User: What surface of methionyl-tRNA synthetase does this antibody Fv cover?

Target: MSHSEVYKWFELYFPQYAGDKVETWFQNGKNSIRIRQKNHQEFIFTFNNEGNWRFETVESFMNGLRGGKK

Starting design: VH: EVQLVQSGAEVKKPGSSVKVSCKASGYTFSSYAISWVRQAPGQGLEWMGEINISSDITYYAQKFQGRVTITADESTSTAYMELSSLRSEDTAVYYCARKGPNGFELDYWGQGTLVTVSS VL: NFMLTQPHSVSESPGKTVTISCTRSSGSFRRSPLQWYQQRPGSAPTTVIYRVNKRPSGVPDRFSGSIDSSSNSASLTISGLKTEDEADYYCQSVDVDLKQKVFGGGTKLTVL

Reply: It covers a helical face bearing target Lys8, Trp9, Glu11, Leu12, Tyr13 and Pro15, plus a neighbouring patch around Met1, Asn49 and Trp53. All structures and binding effects here are computed predictions, not measurements. HC and LC mark the antibody's heavy and light chains, each numbered sequentially. Every step is compared with the working design, the best variant so far.

User: What does HC G103I do in CDR-H3?

Reply: It is predicted to destabilize the complex. HC Gly103 only grazes target Tyr13, and the isoleucine variant cannot be placed reliably. A side chain that branches beside the backbone may suit this loop poorly.

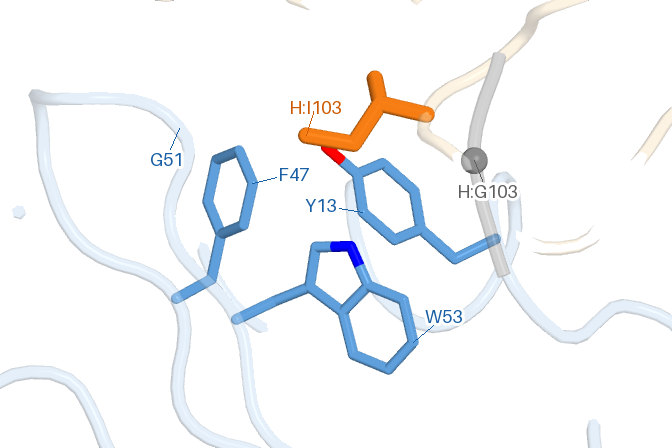
HC G103I, old side chain gray and new orange, with target Tyr13, Phe47, Gly51 and Trp53 in blue. Here and below, any dashes link polar atoms that lie close in one sampled model; only those that persist from model to model count as bonds in the text.

User: And HC Y59H in CDR-H2?

Reply: The modelled interaction gets weaker. HC Tyr59 rests against target Leu12, whereas histidine leaves the binding geometry uncertain. Its smaller, more polar ring probably covers leucine less well.

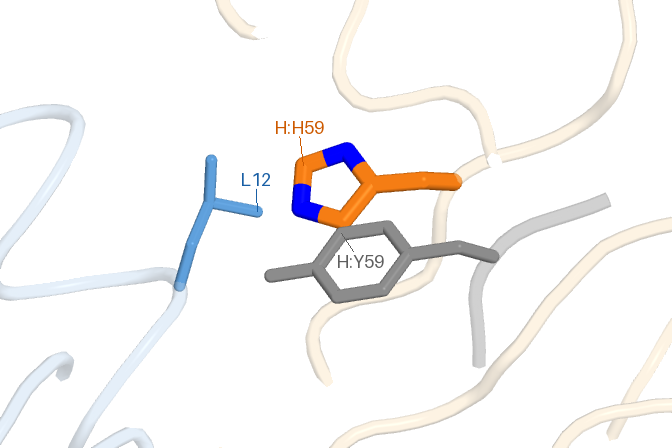
HC Y59H beside target Leu12.

User: What about HC Y59V?

Reply: The predicted effect is negative, so tyrosine stays. No dependable arrangement emerges with valine, which is hydrophobic but perhaps too short to reach target Leu12.

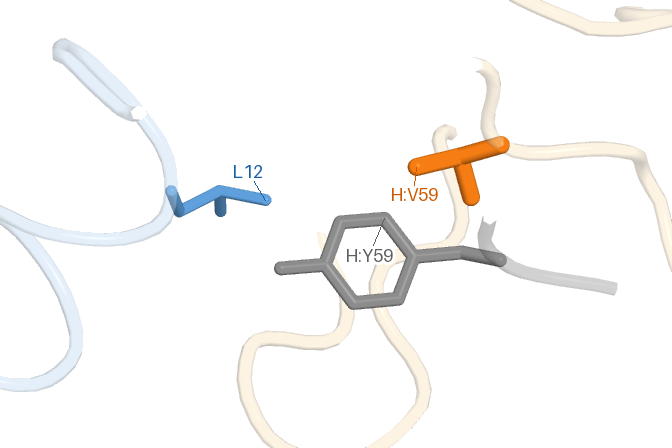
HC Y59V with target Leu12.

User: How does HC N102D fare in CDR-H3?

Reply: It is predicted to diminish binding. HC Asn102 lies against target Trp53, while aspartate's contacts are unresolved. The shapes are similar, so the cost may come from putting negative charge against an aromatic ring.

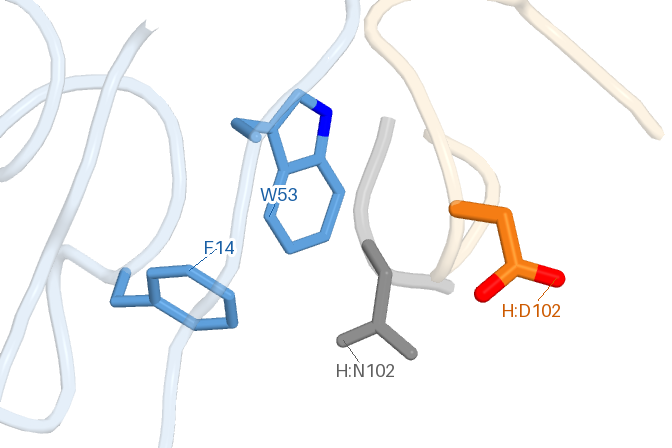
HC N102D laid onto the earlier design's pose, near target Phe14 and Trp53.

User: What happens with LC D97S in CDR-L3?

Reply: This edit is predicted to destabilize the complex. LC Asp97 forms a salt bridge with target Lys8. The variant's placement is uncertain, but neutral serine cannot supply that charge pairing, which plausibly explains the loss.

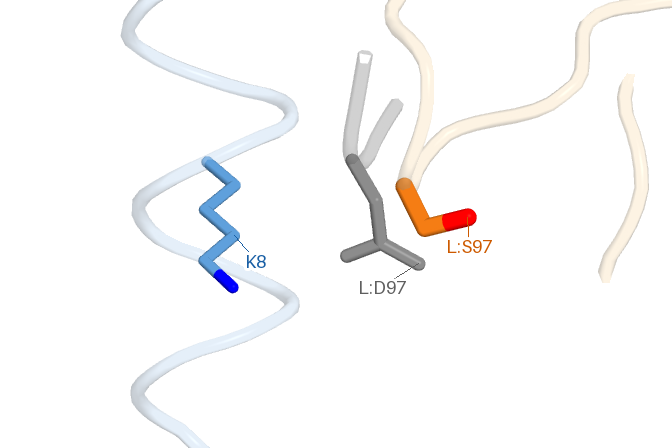
LC D97S near target Lys8.

User: And next door, LC V96I?

Reply: The modelled interaction weakens. LC Val96 nestles among target Lys8, Trp9 and Leu12, and isoleucine yields no trustworthy fit. Its extra carbon may crowd a snug site.

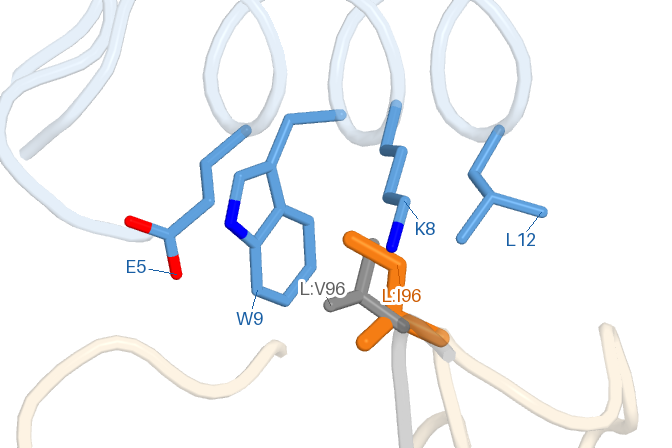
LC V96I with target Glu5, Lys8, Trp9 and Leu12.

User: What does LC R30Y do in CDR-L1?

Reply: Predicted binding is about unchanged, so arginine stays. LC Arg30 skims target Asn49 and Glu50, and tyrosine skims only Asn49. LC Pro33 and LC Arg51 gain contact with target Glu50, without evident benefit.

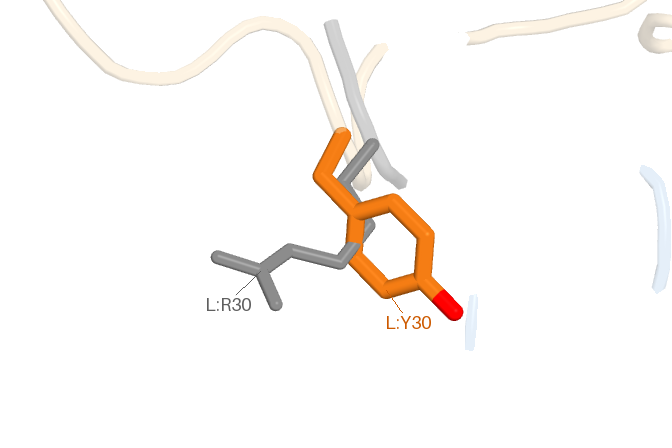
LC R30Y, with no target residue close enough to draw.

User: How about LC R31Y?

Reply: It is predicted to boost binding and enters the working design. LC Arg31 leans on target Met1 and Asn49. Tyrosine keeps Met1, trades Asn49 for Phe47 and Gly51, and hydrogen-bonds to target Asn31. A ring with a polar tip seems to suit this partly hydrophobic patch. Nearby, LC Arg30 gains a hydrogen bond to the target's Asn49 backbone, and LC Ser32 meets target Trp9.

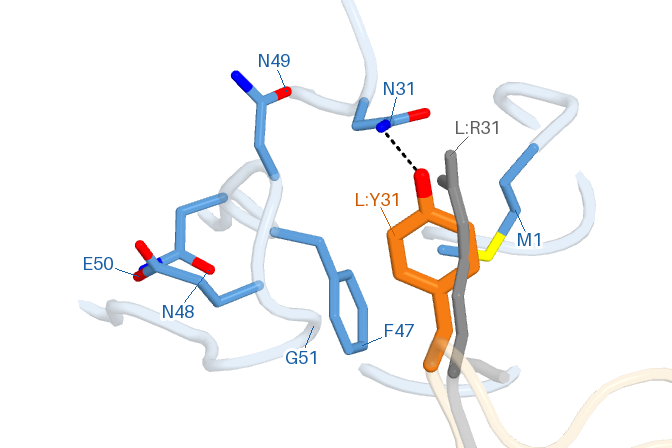
LC R31Y among target residues including Met1, Asn31, Phe47, Asn49 and Gly51.

User: What follows from HC F104W in CDR-H3?

Reply: The predicted effect is strongly negative. HC Phe104 sits against target Trp9, Leu12 and Tyr13, but the tryptophan variant has no well-defined placement. The larger double ring may not fit among those side chains.

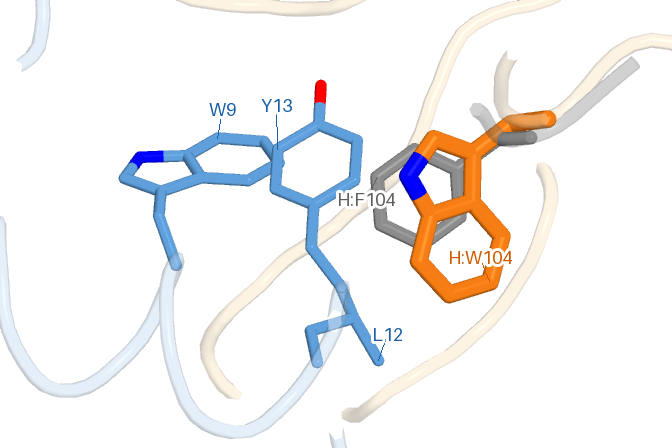
HC F104W with target Trp9, Leu12 and Tyr13.

User: And HC G103F?

Reply: The modelled interaction gets stronger, and the edit is carried forward. Where glycine hardly reaches target Tyr13, phenylalanine engages Tyr13, Phe14 and Trp53. Given the isoleucine result, this aromatic cluster appears to reward a flat ring more than hydrophobic bulk alone.

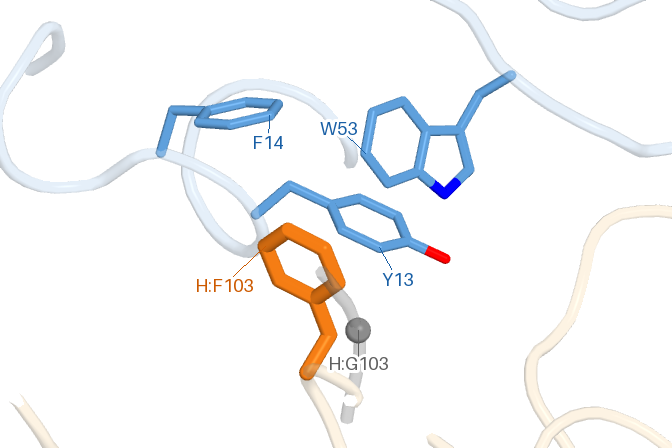
HC G103F with target Tyr13, Phe14 and Trp53.

User: What does HC F104L do?

Reply: It is predicted to diminish binding sharply. Leucine retains target Leu12 and Tyr13 but misses Trp9, and neighbouring HC Phe103 loses target Tyr13 and Phe14. The HC Phe104 ring may therefore help position its neighbour as well as fill its own site.

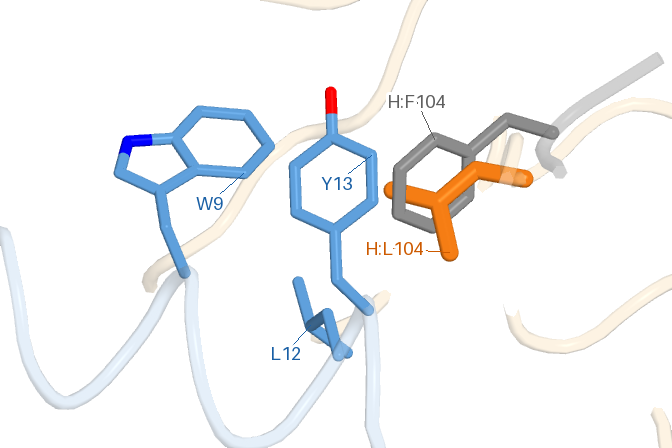
HC F104L beside target Trp9, Leu12 and Tyr13.

User: How does HC K99N fare in the same loop?

Reply: The modelled interaction gets much weaker. HC Lys99, initially hydrogen-bonded to the target's Tyr13 backbone, only brushes Leu12 in the working design, and asparagine makes no lasting contact. HC Phe103 loses target Phe14, while LC Lys99 gains packing against target Glu11. These shifts do not readily explain so large a drop.

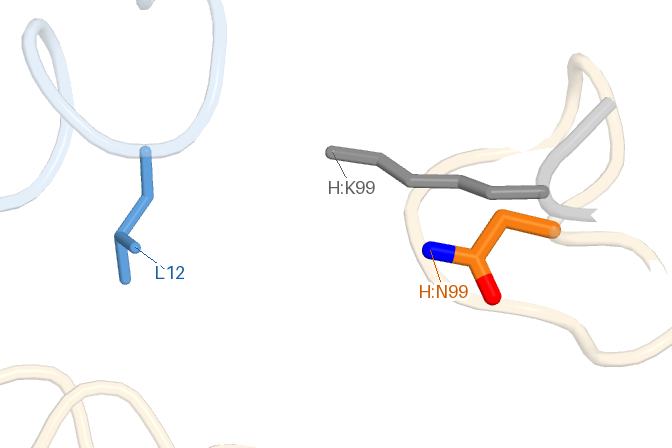
HC K99N near target Leu12.

User: What about LC Y31I?

Reply: It is predicted to destabilize the complex, so tyrosine remains. Isoleucine touches target Trp9, Asn49, Glu50 and Gly51 but gives up Met1, Phe47 and the Asn31 hydrogen bond. HC Phe104, LC Ser32 and LC Val94 also lose target Trp9. Tyrosine's reach and hydroxyl probably match this patch better.

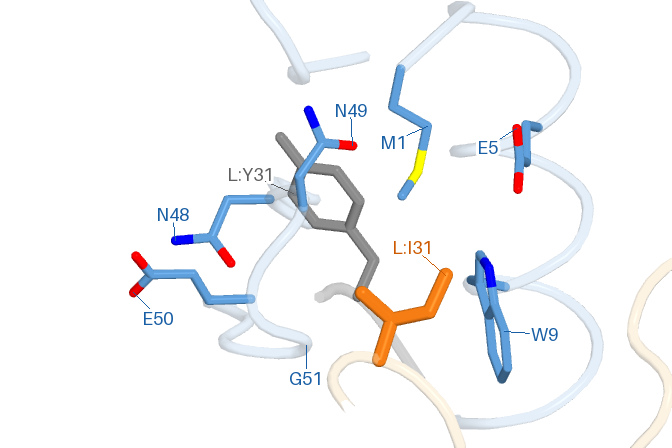
LC Y31I with target residues including Met1, Trp9, Asn49, Glu50 and Gly51.

User: And HC N52Y in CDR-H2?

Reply: The predicted effect is roughly neutral, and the edit is not kept. Both side chains rest on target Pro15, so the larger ring finds no new partner.

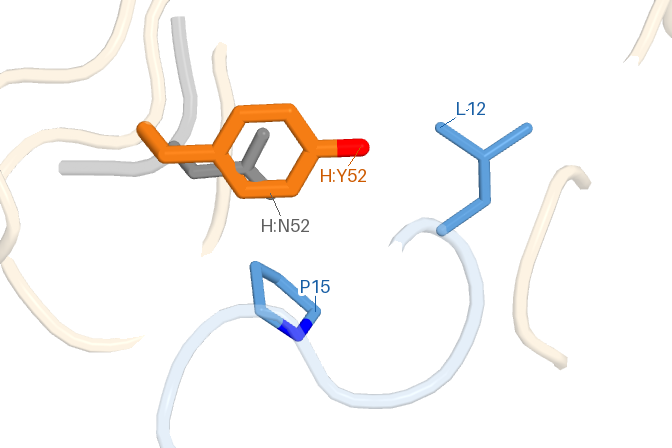
HC N52Y near target Leu12 and Pro15.

User: What happens with HC F104Y?

Reply: It is predicted to destabilize the complex greatly. Tyrosine holds target Tyr13 but loses Trp9 and Leu12. LC Tyr31 also loses target Gly51, and LC Val96 loses target Leu12. The added hydroxyl may be hard to accommodate in this hydrophobic site, shifting the wider interface.

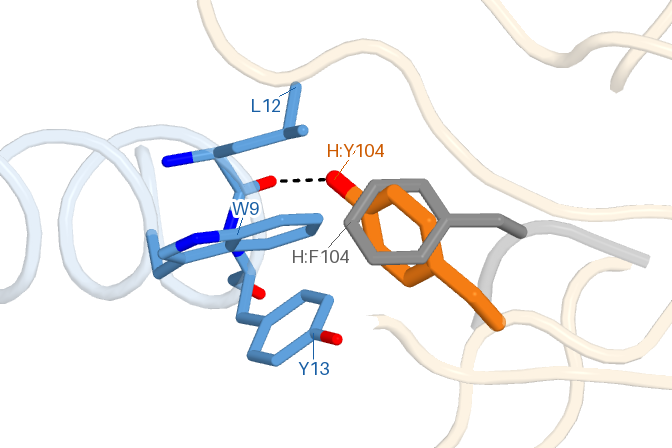
HC F104Y with target Trp9, Leu12 and Tyr13.

User: How about HC K99D?

Reply: The modelled interaction stays about the same, and lysine is retained. Aspartate lacks lysine's glancing contact with target Leu12, and HC Phe104 loses target Trp9. Positive charge seems dispensable here, though the contacts leave unexplained why aspartate is tolerated and asparagine is not.

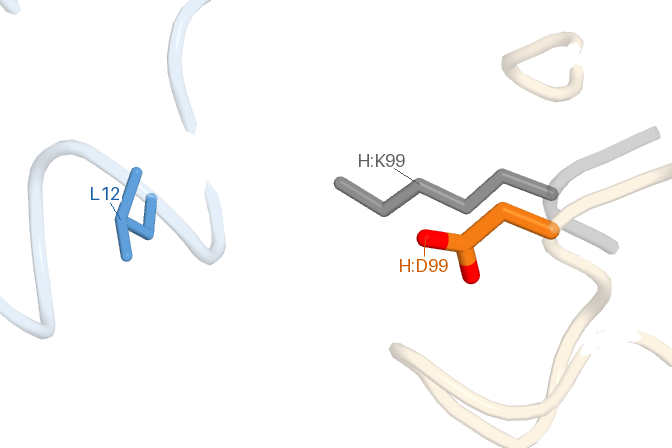
HC K99D near target Leu12.

User: What does HC S55I do in CDR-H2?

Reply: It is predicted to stabilize the complex and joins the working design. Serine scarcely reaches target Pro15 and Gln16, while isoleucine settles against both. The added nonpolar contact apparently outweighs the accompanying losses: HC Phe104 leaves target Trp9, and LC Lys99 loses its salt bridge to target Glu11.

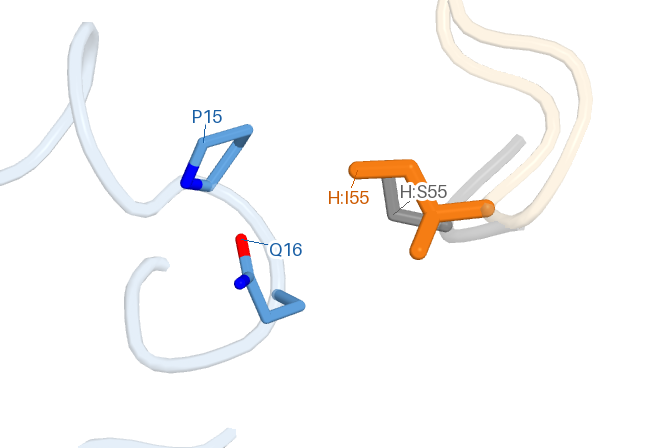
HC S55I with target Pro15 and Gln16.

User: And LC R51Q in CDR-L2?

Reply: Predicted binding hardly changes, so arginine stays. LC Arg51 touches target Trp53 in the starting design but has no persistent partner in the working design, and glutamine finds none either. The salt bridge between LC Lys99 and target Glu11 returns without a clear gain.

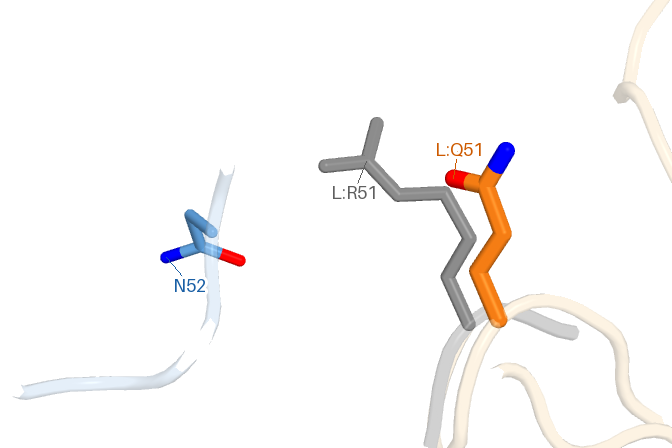
LC R51Q near target Asn52.

User: Which design is best overall?

Reply: The one with HC S55I + HC G103F + LC R31Y. Its modelled interaction is far stronger than the starting design's, and its interface is predicted with confidence.

Final design: VH: EVQLVQSGAEVKKPGSSVKVSCKASGYTFSSYAISWVRQAPGQGLEWMGEINISIDITYYAQKFQGRVTITADESTSTAYMELSSLRSEDTAVYYCARKGPNFFELDYWGQGTLVTVSS VL: NFMLTQPHSVSESPGKTVTISCTRSSGSFRYSPLQWYQQRPGSAPTTVIYRVNKRPSGVPDRFSGSIDSSSNSASLTISGLKTEDEADYYCQSVDVDLKQKVFGGGTKLTVL

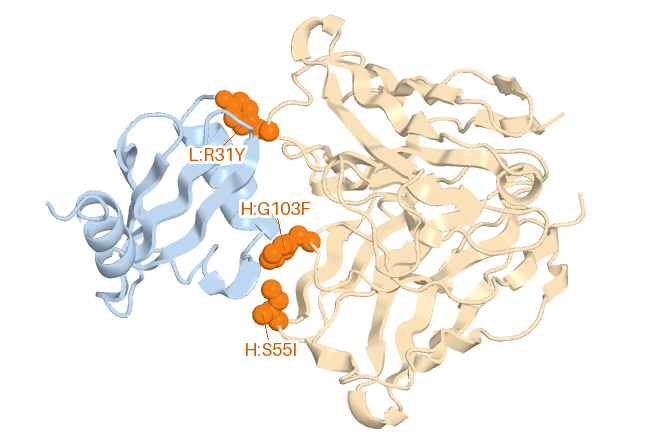
The whole final complex, target pale blue and binder pale orange, with side chains that differ from the start as orange spheres.

User: What does this target want from a binder?

Reply: The predictions favor closely fitted hydrophobic side chains, with polar contacts alongside. Phenylalanine suits both HC 104, against target Leu12 and Tyr13, and HC 103, against target Tyr13, Phe14 and Trp53. LC 31 favors tyrosine, which covers target Met1, Phe47 and Gly51 and hydrogen-bonds to Asn31. HC 55 favors nonpolar isoleucine over target Pro15 and Gln16.

They also favor keeping HC Tyr59, neutral HC Asn102, compact LC Val96 and acidic LC Asp97 opposite target Lys8. LC Ser32, Pro33 and Val94 help cover target Trp9. The edits tried at LC 30, LC 51 and HC 52 offer little.

The substitutions to avoid include isoleucine at HC 103, LC 31 or LC 96. The largest predicted penalties come from asparagine at HC 99 and from replacing HC Phe104 with tryptophan, leucine or tyrosine.